# Side-chain replacements in a nanobody against a bacterial NADP oxidoreductase

Target, a bacterial NADP oxidoreductase: MVIDPSNPIGPDGHGGYTNTLPADRSAASVLAALLPAGAHFVKAFGTLGAEALGSAANRPSGRAVLFYATDDDDAAETVERLIIASGFDPVEAGGIDAAGRLELMRGDLHQNGGLGGKLLNADEARAAL

Starting nanobody, numbered sequentially along the chain: QVQLQESGGGLVQAGGSLRLSCAASGRISSRYAMGWFRKAPGKEREFVAAIYLLVDEIYYADSVKGRFAFSRDNAKNTVYLQMNSLKPEDTAVYYCVAGLYQYLIRTARDDEGYWGQGTQVTVSS

Structure prediction before any mutation:
């Protein structure tokens, strides 16, 4: 199974970042197309900033959500176990065609994109889908 | 196909107890939650309690924590809800449900799971 946590961004030359892919493509869709037939692929673990992954695991007030996207039920089962074990609540955002929502710069389900720095609980995550 | 059969409802005095049972037939995905929603007249259907089968974690609505106890018998494919310290506001039709965890434990969408026919619980004051 291949897990893609990547974001399609690179330096803009001014101390910031810009998208490295066209608006109609995601890093997940590009990577999935490169895999051999029958490979199990999931977009996961890239929607939270590094600080949140380290500091918000097992929040006492309730687990923060980690979104994932896959077309593969076996991959979904495995990544749900990994997300729970990491101290987060799993929410499937959809298939690989939804993976752009999980990626910087402005993915609406990325913590540092459309979520404006927020961590969501499961109810908030469901409302955002 | 999953079919769910509830039992154990009835009439009870306030402060009393009931035990609900739900037997599942058919294959239940490990990604499912299995549990209970309730519908009172004039109110929206609300979450009561469920188990996330993949990790065996149990969740309760705040309104029932400390009064209701959820359990499961894996060998019989059956879940139970022990309802103690019952109040008149617990009066409802209780539905057993099974479906994907992320949809089931938070909302009462009919198209996101399998639902039993319901069992009436009436708590008299």
């Amino acid at each position: 199974m291949v897990i893609d946590p990547s974001n399609p961004i690179g330096p803009d030359g001014h101390g910031g970042y810009t998208n490295t892919l066209p608006a109609d493509r995601s890093a997940a869709s590009v990577l999935a197309a490169l895999l051999p037939a029958g490979a199990h692929f999931v977009k996961a673990f890239g929607t939270l900033g590094a600080e949140a992954l380290g500091s918000a695991a097992n929040r006492p007030s309730g687990r923060a959500v980690l979104f994932y996207a896959t077309d593969d039920d076996d991959a979904a089962e495995t990544v749900e176990r990994l997300i729970i074990a990491s101290g987060f609540d799993p929410v499937e955002a959809g298939g690989i065609d939804a993976a752009g929502r999980l990626e910087l710069m402005r993915g609406d389900l990325h913590q540092n994109g459309g979520l404006g720095g927020k961590l969501l609980n499961a109810d908030e995550a469901r409302a955002a889908l | 196909q999953v079919q769910l059969q509830e039992s154990g409802g009835g009439l009870v005095q306030a402060g009393g107890s009931l035990r609900l049972s739900c037997a599942a037939s058919g294959r239940i995905s490990s990604r499912y939650a299995m549990g209970w929603f309730r519908k009172a007249p004039g109110k929206e259907r609300e979450f009561v309690a469920a188990i996330y089968l993949l990790v065996d974690e149990i969740y309760y609505a705040d309104s029932v924590k400390g009064r209701f106890a959820f359990s499961r018998d894996n060998a019989k494919n059956t879940v139970y809800l022990q309802m103690n310290s019952l109040k008149p506001e617990d009066t409802a039709v209780y539905y057993c449900v099974a479906g994907l965890y992320q949809y089931l434990i938070r909302t009462a969408r009919d198209d996101e799971g399998y639902w039993g026919q319901g069992t009436q619980v009436t708590v008299s004051s």

All structures and effects on binding described here came from computational prediction, and none was measured in the laboratory.

## Y103D

The Y103D replacement in CDR3 reduced predicted affinity relative to the starting nanobody, which served as the first template. Y103 had hydrogen-bonded to target R126 through its backbone, whereas D103 formed a salt bridge with that arginine. The charge pair apparently did not make up for removing the aromatic ring, and the template was retained.

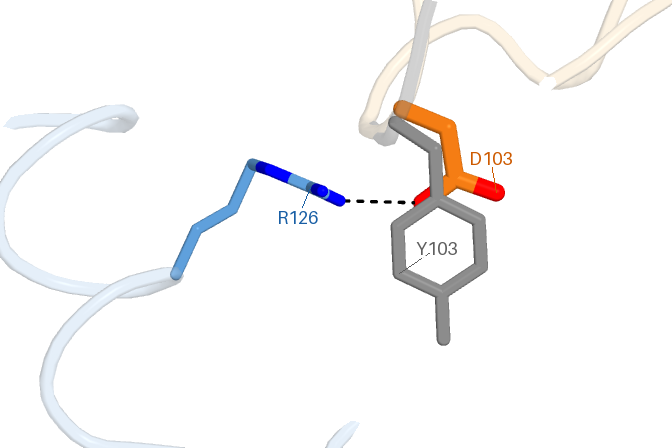
Y103D beside target R126, with the old side chain in gray, the new one in orange and the target in blue. Dashes in these pictures mark polar contacts in a single prediction; some don't hold up in repeat predictions, and the text doesn't count them.

## Y52R and A108V

Relative to the template, Y52R with A108V seemed to disfavor complex formation in the model. In CDR2, R52 still lay against target I84, but exchanged the tyrosine's hydrogen bond to E80 for a salt bridge with D89, close to the like-charged R63. Binder Y101 lost its hold on target D89, and binder R31 its salt bridge with D73. Position 108 made no lasting contact before or after. Competition for D89 may have contributed, although the replacements were not separated here. Neither was kept.

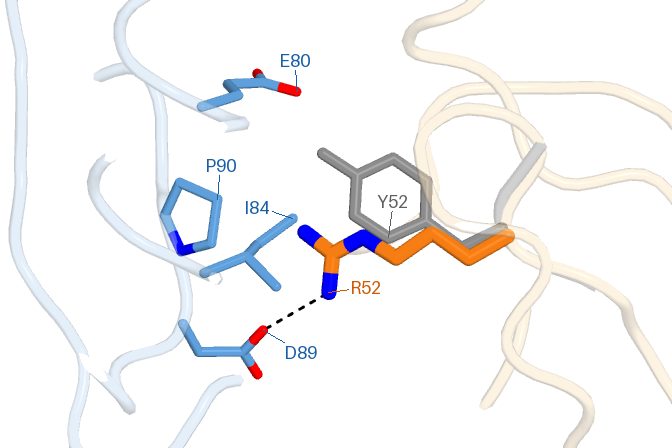
Y52R with target E80, I84, D89 and P90.

## R31Y

The next design carried R31Y and was predicted to be a much looser binder than the template. In CDR1, R31 had formed salt bridges with target D73, E80 and E92, hydrogen-bonded to Y68, and rested against A76, E77 and E80. The variant could not be placed reliably on the target, plausibly because a neutral ring cannot balance this acidic cluster. Arginine was retained.

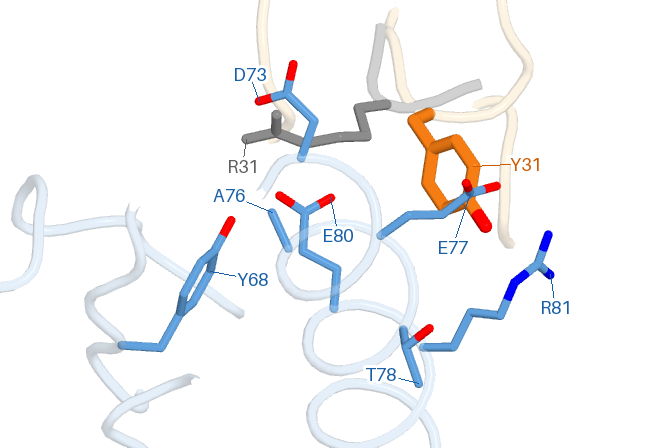
R31Y superimposed on the template's pose, among target residues including Y68, D73, E77 and E80.

## L54Q and Y101H

Following L54Q and Y101H, the nanobody was expected to bind far more weakly. L54 had lain against E77, E80 and R81 on a target helix, while Y101 had contacted and hydrogen-bonded to target D89. No dependable binding geometry emerged for the variant. Both replacements reduced nonpolar surface, a possible cause, but their effects could not be told apart. The pair was discarded.

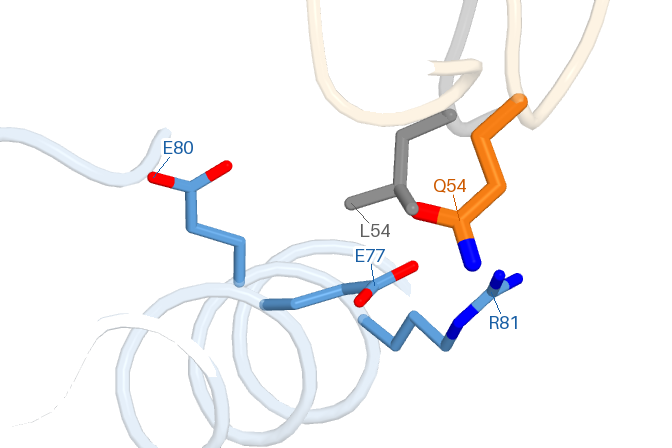
L54Q overlaid on the template's pose, with target E77, E80 and R81.

## Y59W and Y103W

Together, Y59W and Y103W enhanced predicted affinity for the target. W103 preserved the backbone hydrogen bond to target R126 and added packing against R126 and L129, while binder Y101 gained contact with target P90. In CDR2, Y59 had only grazed target R63, and W59 had no persistent partner. A broad indole suits the flat guanidinium of arginine and the hydrocarbon of leucine, but the gain could not be assigned to either replacement alone. This design became the template.

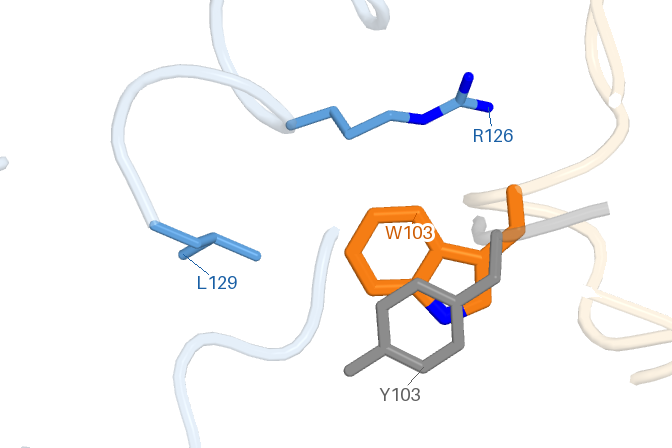
Y103W with target R126 and L129.

## Y52N

Compared with the new template, Y52N appeared to strongly disfavor the modelled complex. Y52 had hydrogen-bonded to target E80 while leaning on I84, and with asparagine the nanobody's placement became uncertain. Although an amide can form hydrogen bonds, it probably lacked the reach and nonpolar surface to serve both partners. Tyrosine stayed.

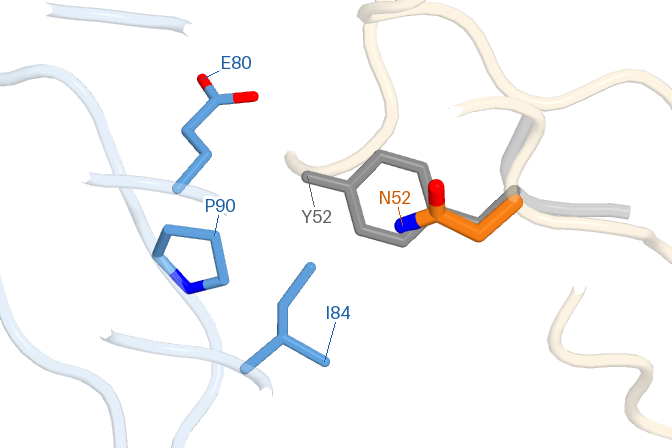
Y52N with target E80, I84 and P90.

## T107Q

When T107Q was evaluated, the design was computed to be a looser binder than the template. In CDR3, T107 had hydrogen-bonded to target R126, which Q107 merely brushed, and binder W103 lost contact with target L129. The longer side chain may have fitted this part of the loop less well, though neither lost contact was established as the cause. The replacement was dropped.

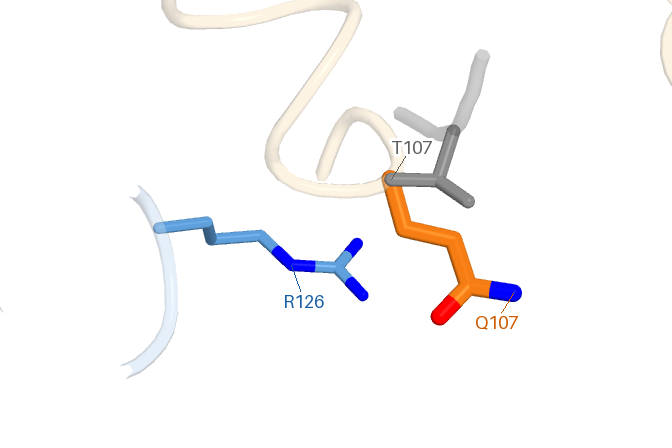
T107Q near target R126, with the earlier binder superimposed on the new pose.

## R109Y

After R109Y, the nanobody was predicted to bind about as strongly as before. R109 in CDR3 had sat near the like-charged target R126, whereas Y109 made no sustained contact. The hydrogen bond from binder T107 to R126 also disappeared. Removing an apparent repulsion thus brought no net benefit, and the template was unchanged.

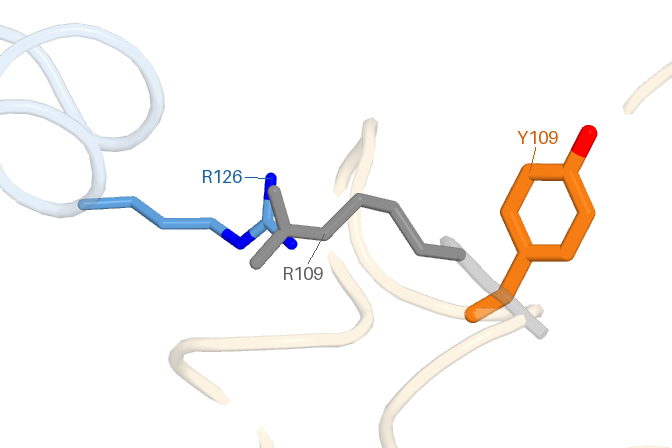
R109Y with target R126.

## Y101L

The Y101L replacement sharply reduced predicted affinity. In CDR3, Y101 had hydrogen-bonded to target D89 and packed against D89 and P90, and the leucine variant had no well-defined position on the target. Hydrophobicity alone therefore seemed insufficient beside this target strand, where the long, flat ring and its hydroxyl may both have mattered. Y101 was retained.

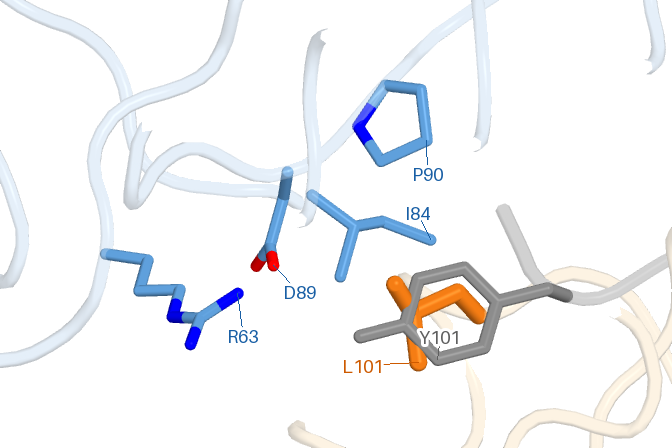
Y101L with target R63, I84, D89 and P90.

## E112D

Relative to the template, E112D seemed to favor complex formation in the prediction. Both glutamate and aspartate at this CDR3 position formed a salt bridge with target R126. Elsewhere, binder Y101 and Q102 lost packing against target P90 and E92, respectively, and binder T107 lost its hydrogen bond to R126. A shorter acid might hold the charge pair with less flexibility, but the contacts did not explain the improvement. E112D was carried forward.

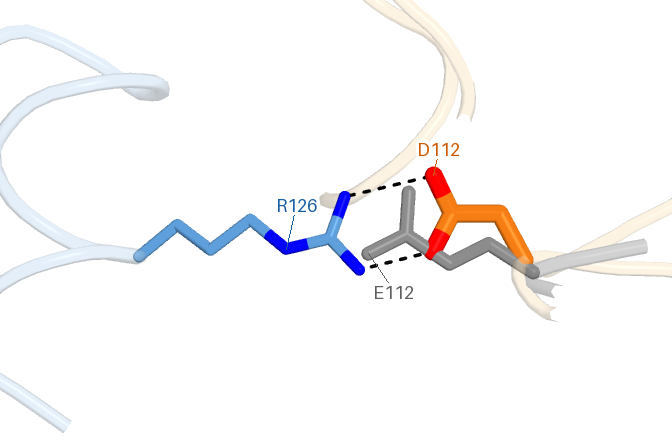
E112D with target R126.

## R106G

The design bearing R106G was modelled as a tighter binder than the template. By this stage R106 in CDR3 only rested against target D123, and G106 made just glancing contact with A122 and D123. However, neighboring binder T107 gained backbone and side-chain hydrogen bonds to D123, and binder Y101 recovered its contact with target P90. Less bulk or greater backbone freedom may have let the loop settle against the target helix. This design became the template.

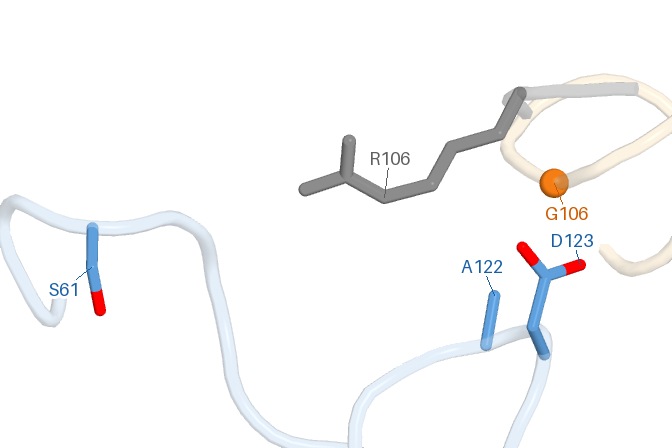
R106G with target S61, A122 and D123.

## R31Q

Following R31Q, predicted binding was far weaker. In the template, R31 had paired with target E80 and E92, hydrogen-bonded to Y68, and lain along A76, E77 and E80. Glutamine, like tyrosine earlier, yielded no trustworthy arrangement of the complex. Since both can donate hydrogen bonds, the acidic site probably depended on arginine's charge and reach. R31 was kept.

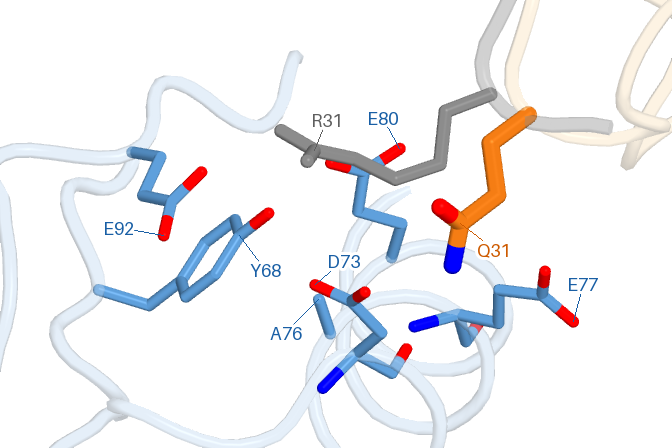
R31Q laid onto the template's pose, with target Y68, D73, A76, E77, E80 and E92.

## T107D

The T107D replacement was roughly neutral with respect to computed affinity. D107 kept the backbone hydrogen bond to target D123 and packed against it, but gave up the side-chain hydrogen bond and brought like charges together. This tolerance suggested that the backbone interaction mattered more than the hydroxyl, or that the new packing offset the cost. The template kept threonine.

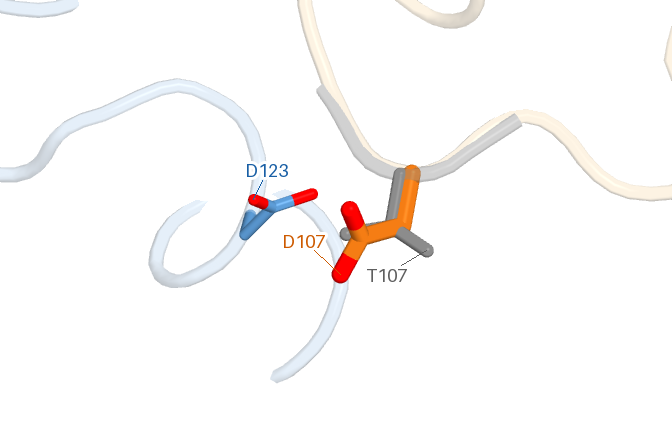
T107D with target D123.

## Y52R

Against the current template, Y52R alone appeared to greatly disfavor the predicted complex. R52 again stayed on target I84, traded the E80 hydrogen bond for a D89 salt bridge, and approached R63. Binder Y101 lost its hydrogen bond to target R63 and its packing on I84 and P90. Both designs containing R52 thus disturbed Y101, suggesting that the arginine intruded on that residue's site. The replacement was not adopted.

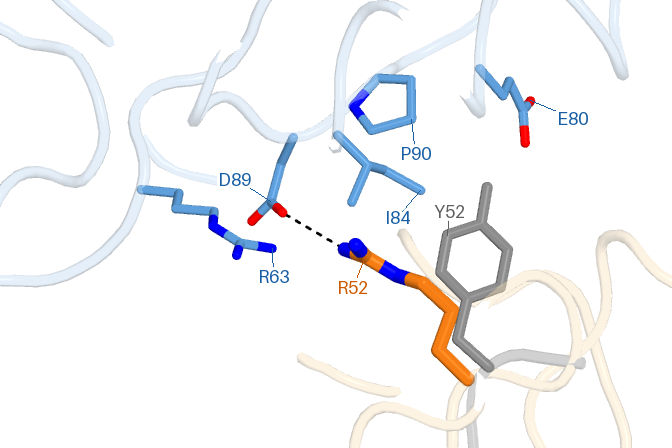
Y52R with target R63, E80, I84, D89 and P90.

## W103Y and A108P

W103Y and A108P were evaluated together, and the design was expected to bind about as tightly as the template. Y103 maintained packing against target R126 but lacked tryptophan's contact with L129, while position 108 still had no stable partner. Unless proline compensated indirectly, either aromatic residue sufficed in this background. Neither replacement was carried forward.

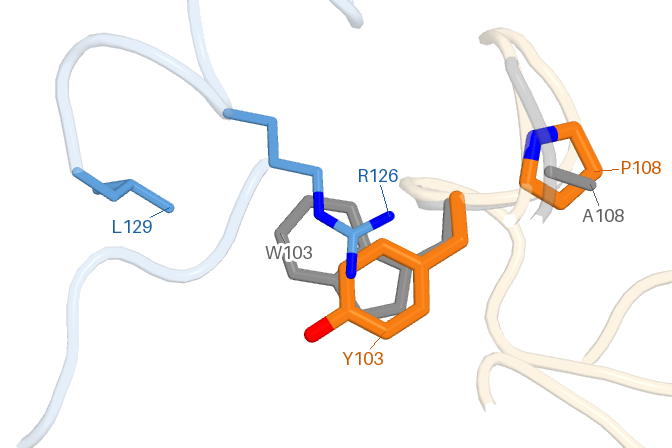
W103Y and A108P with target R126 and L129.

## I105L

With I105L, the modelled nanobody bound about as strongly as before. Both isomers at this CDR3 position nestled against target D89 and A122, suggesting that the site was insensitive to where the side chain branched. Isoleucine remained in the template.

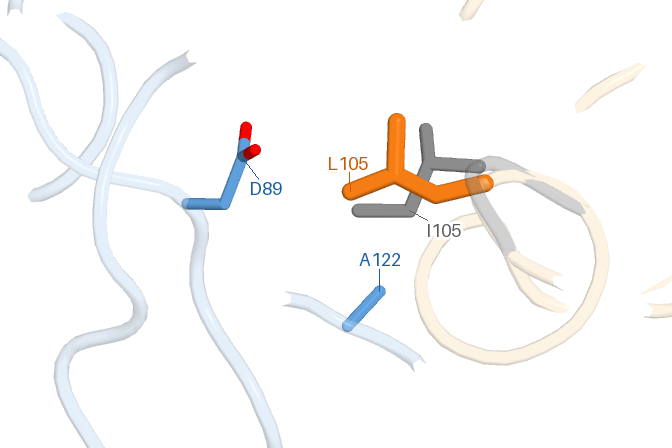
I105L with target D89 and A122.

## Resulting design and preferences of the target

The best design combined Y59W, Y103W, R106G and E112D. It was predicted to bind far better than the starting nanobody, through a confidently modelled interface.

Final sequence: QVQLQESGGGLVQAGGSLRLSCAASGRISSRYAMGWFRKAPGKEREFVAAIYLLVDEIWYADSVKGRFAFSRDNAKNTVYLQMNSLKPEDTAVYYCVAGLYQWLIGTARDDDGYWGQGTQVTVSS

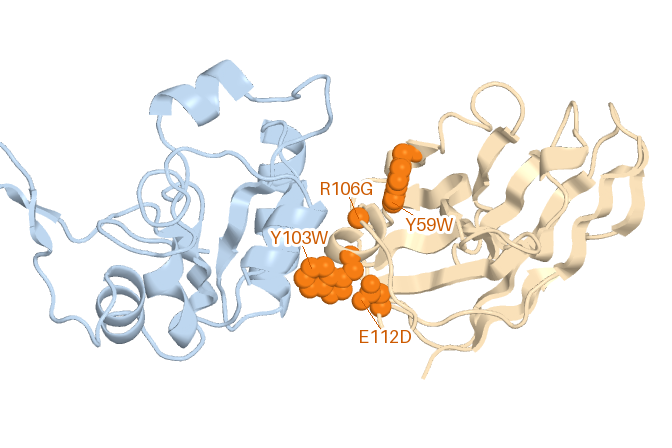
The whole final complex, with the target in pale blue, the binder in pale orange and side chains that differ from the start as orange spheres.

The predictions favored a core of arginine at binder position 31, facing target E80 and E92, and tyrosines at 52 and 101, which combined hydrogen bonding with packing around target E80, I84, D89 and P90. Binder L54 and V55 added nonpolar contact along the target helix, and binder E57 paired with target R63, although none of these was varied alone.

Around target D123 and R126, the predictions favored a binder with an aromatic residue at 103, glycine at 106 and aspartate at 112. Isoleucine or leucine served at 105, and threonine or aspartate at 107. They argued against neutralizing position 31, shrinking either core tyrosine or placing glutamine at 107. They also disfavored trading an aromatic ring for a salt bridge, since at both 52 and 103 the charge pair formed and predicted binding nevertheless weakened.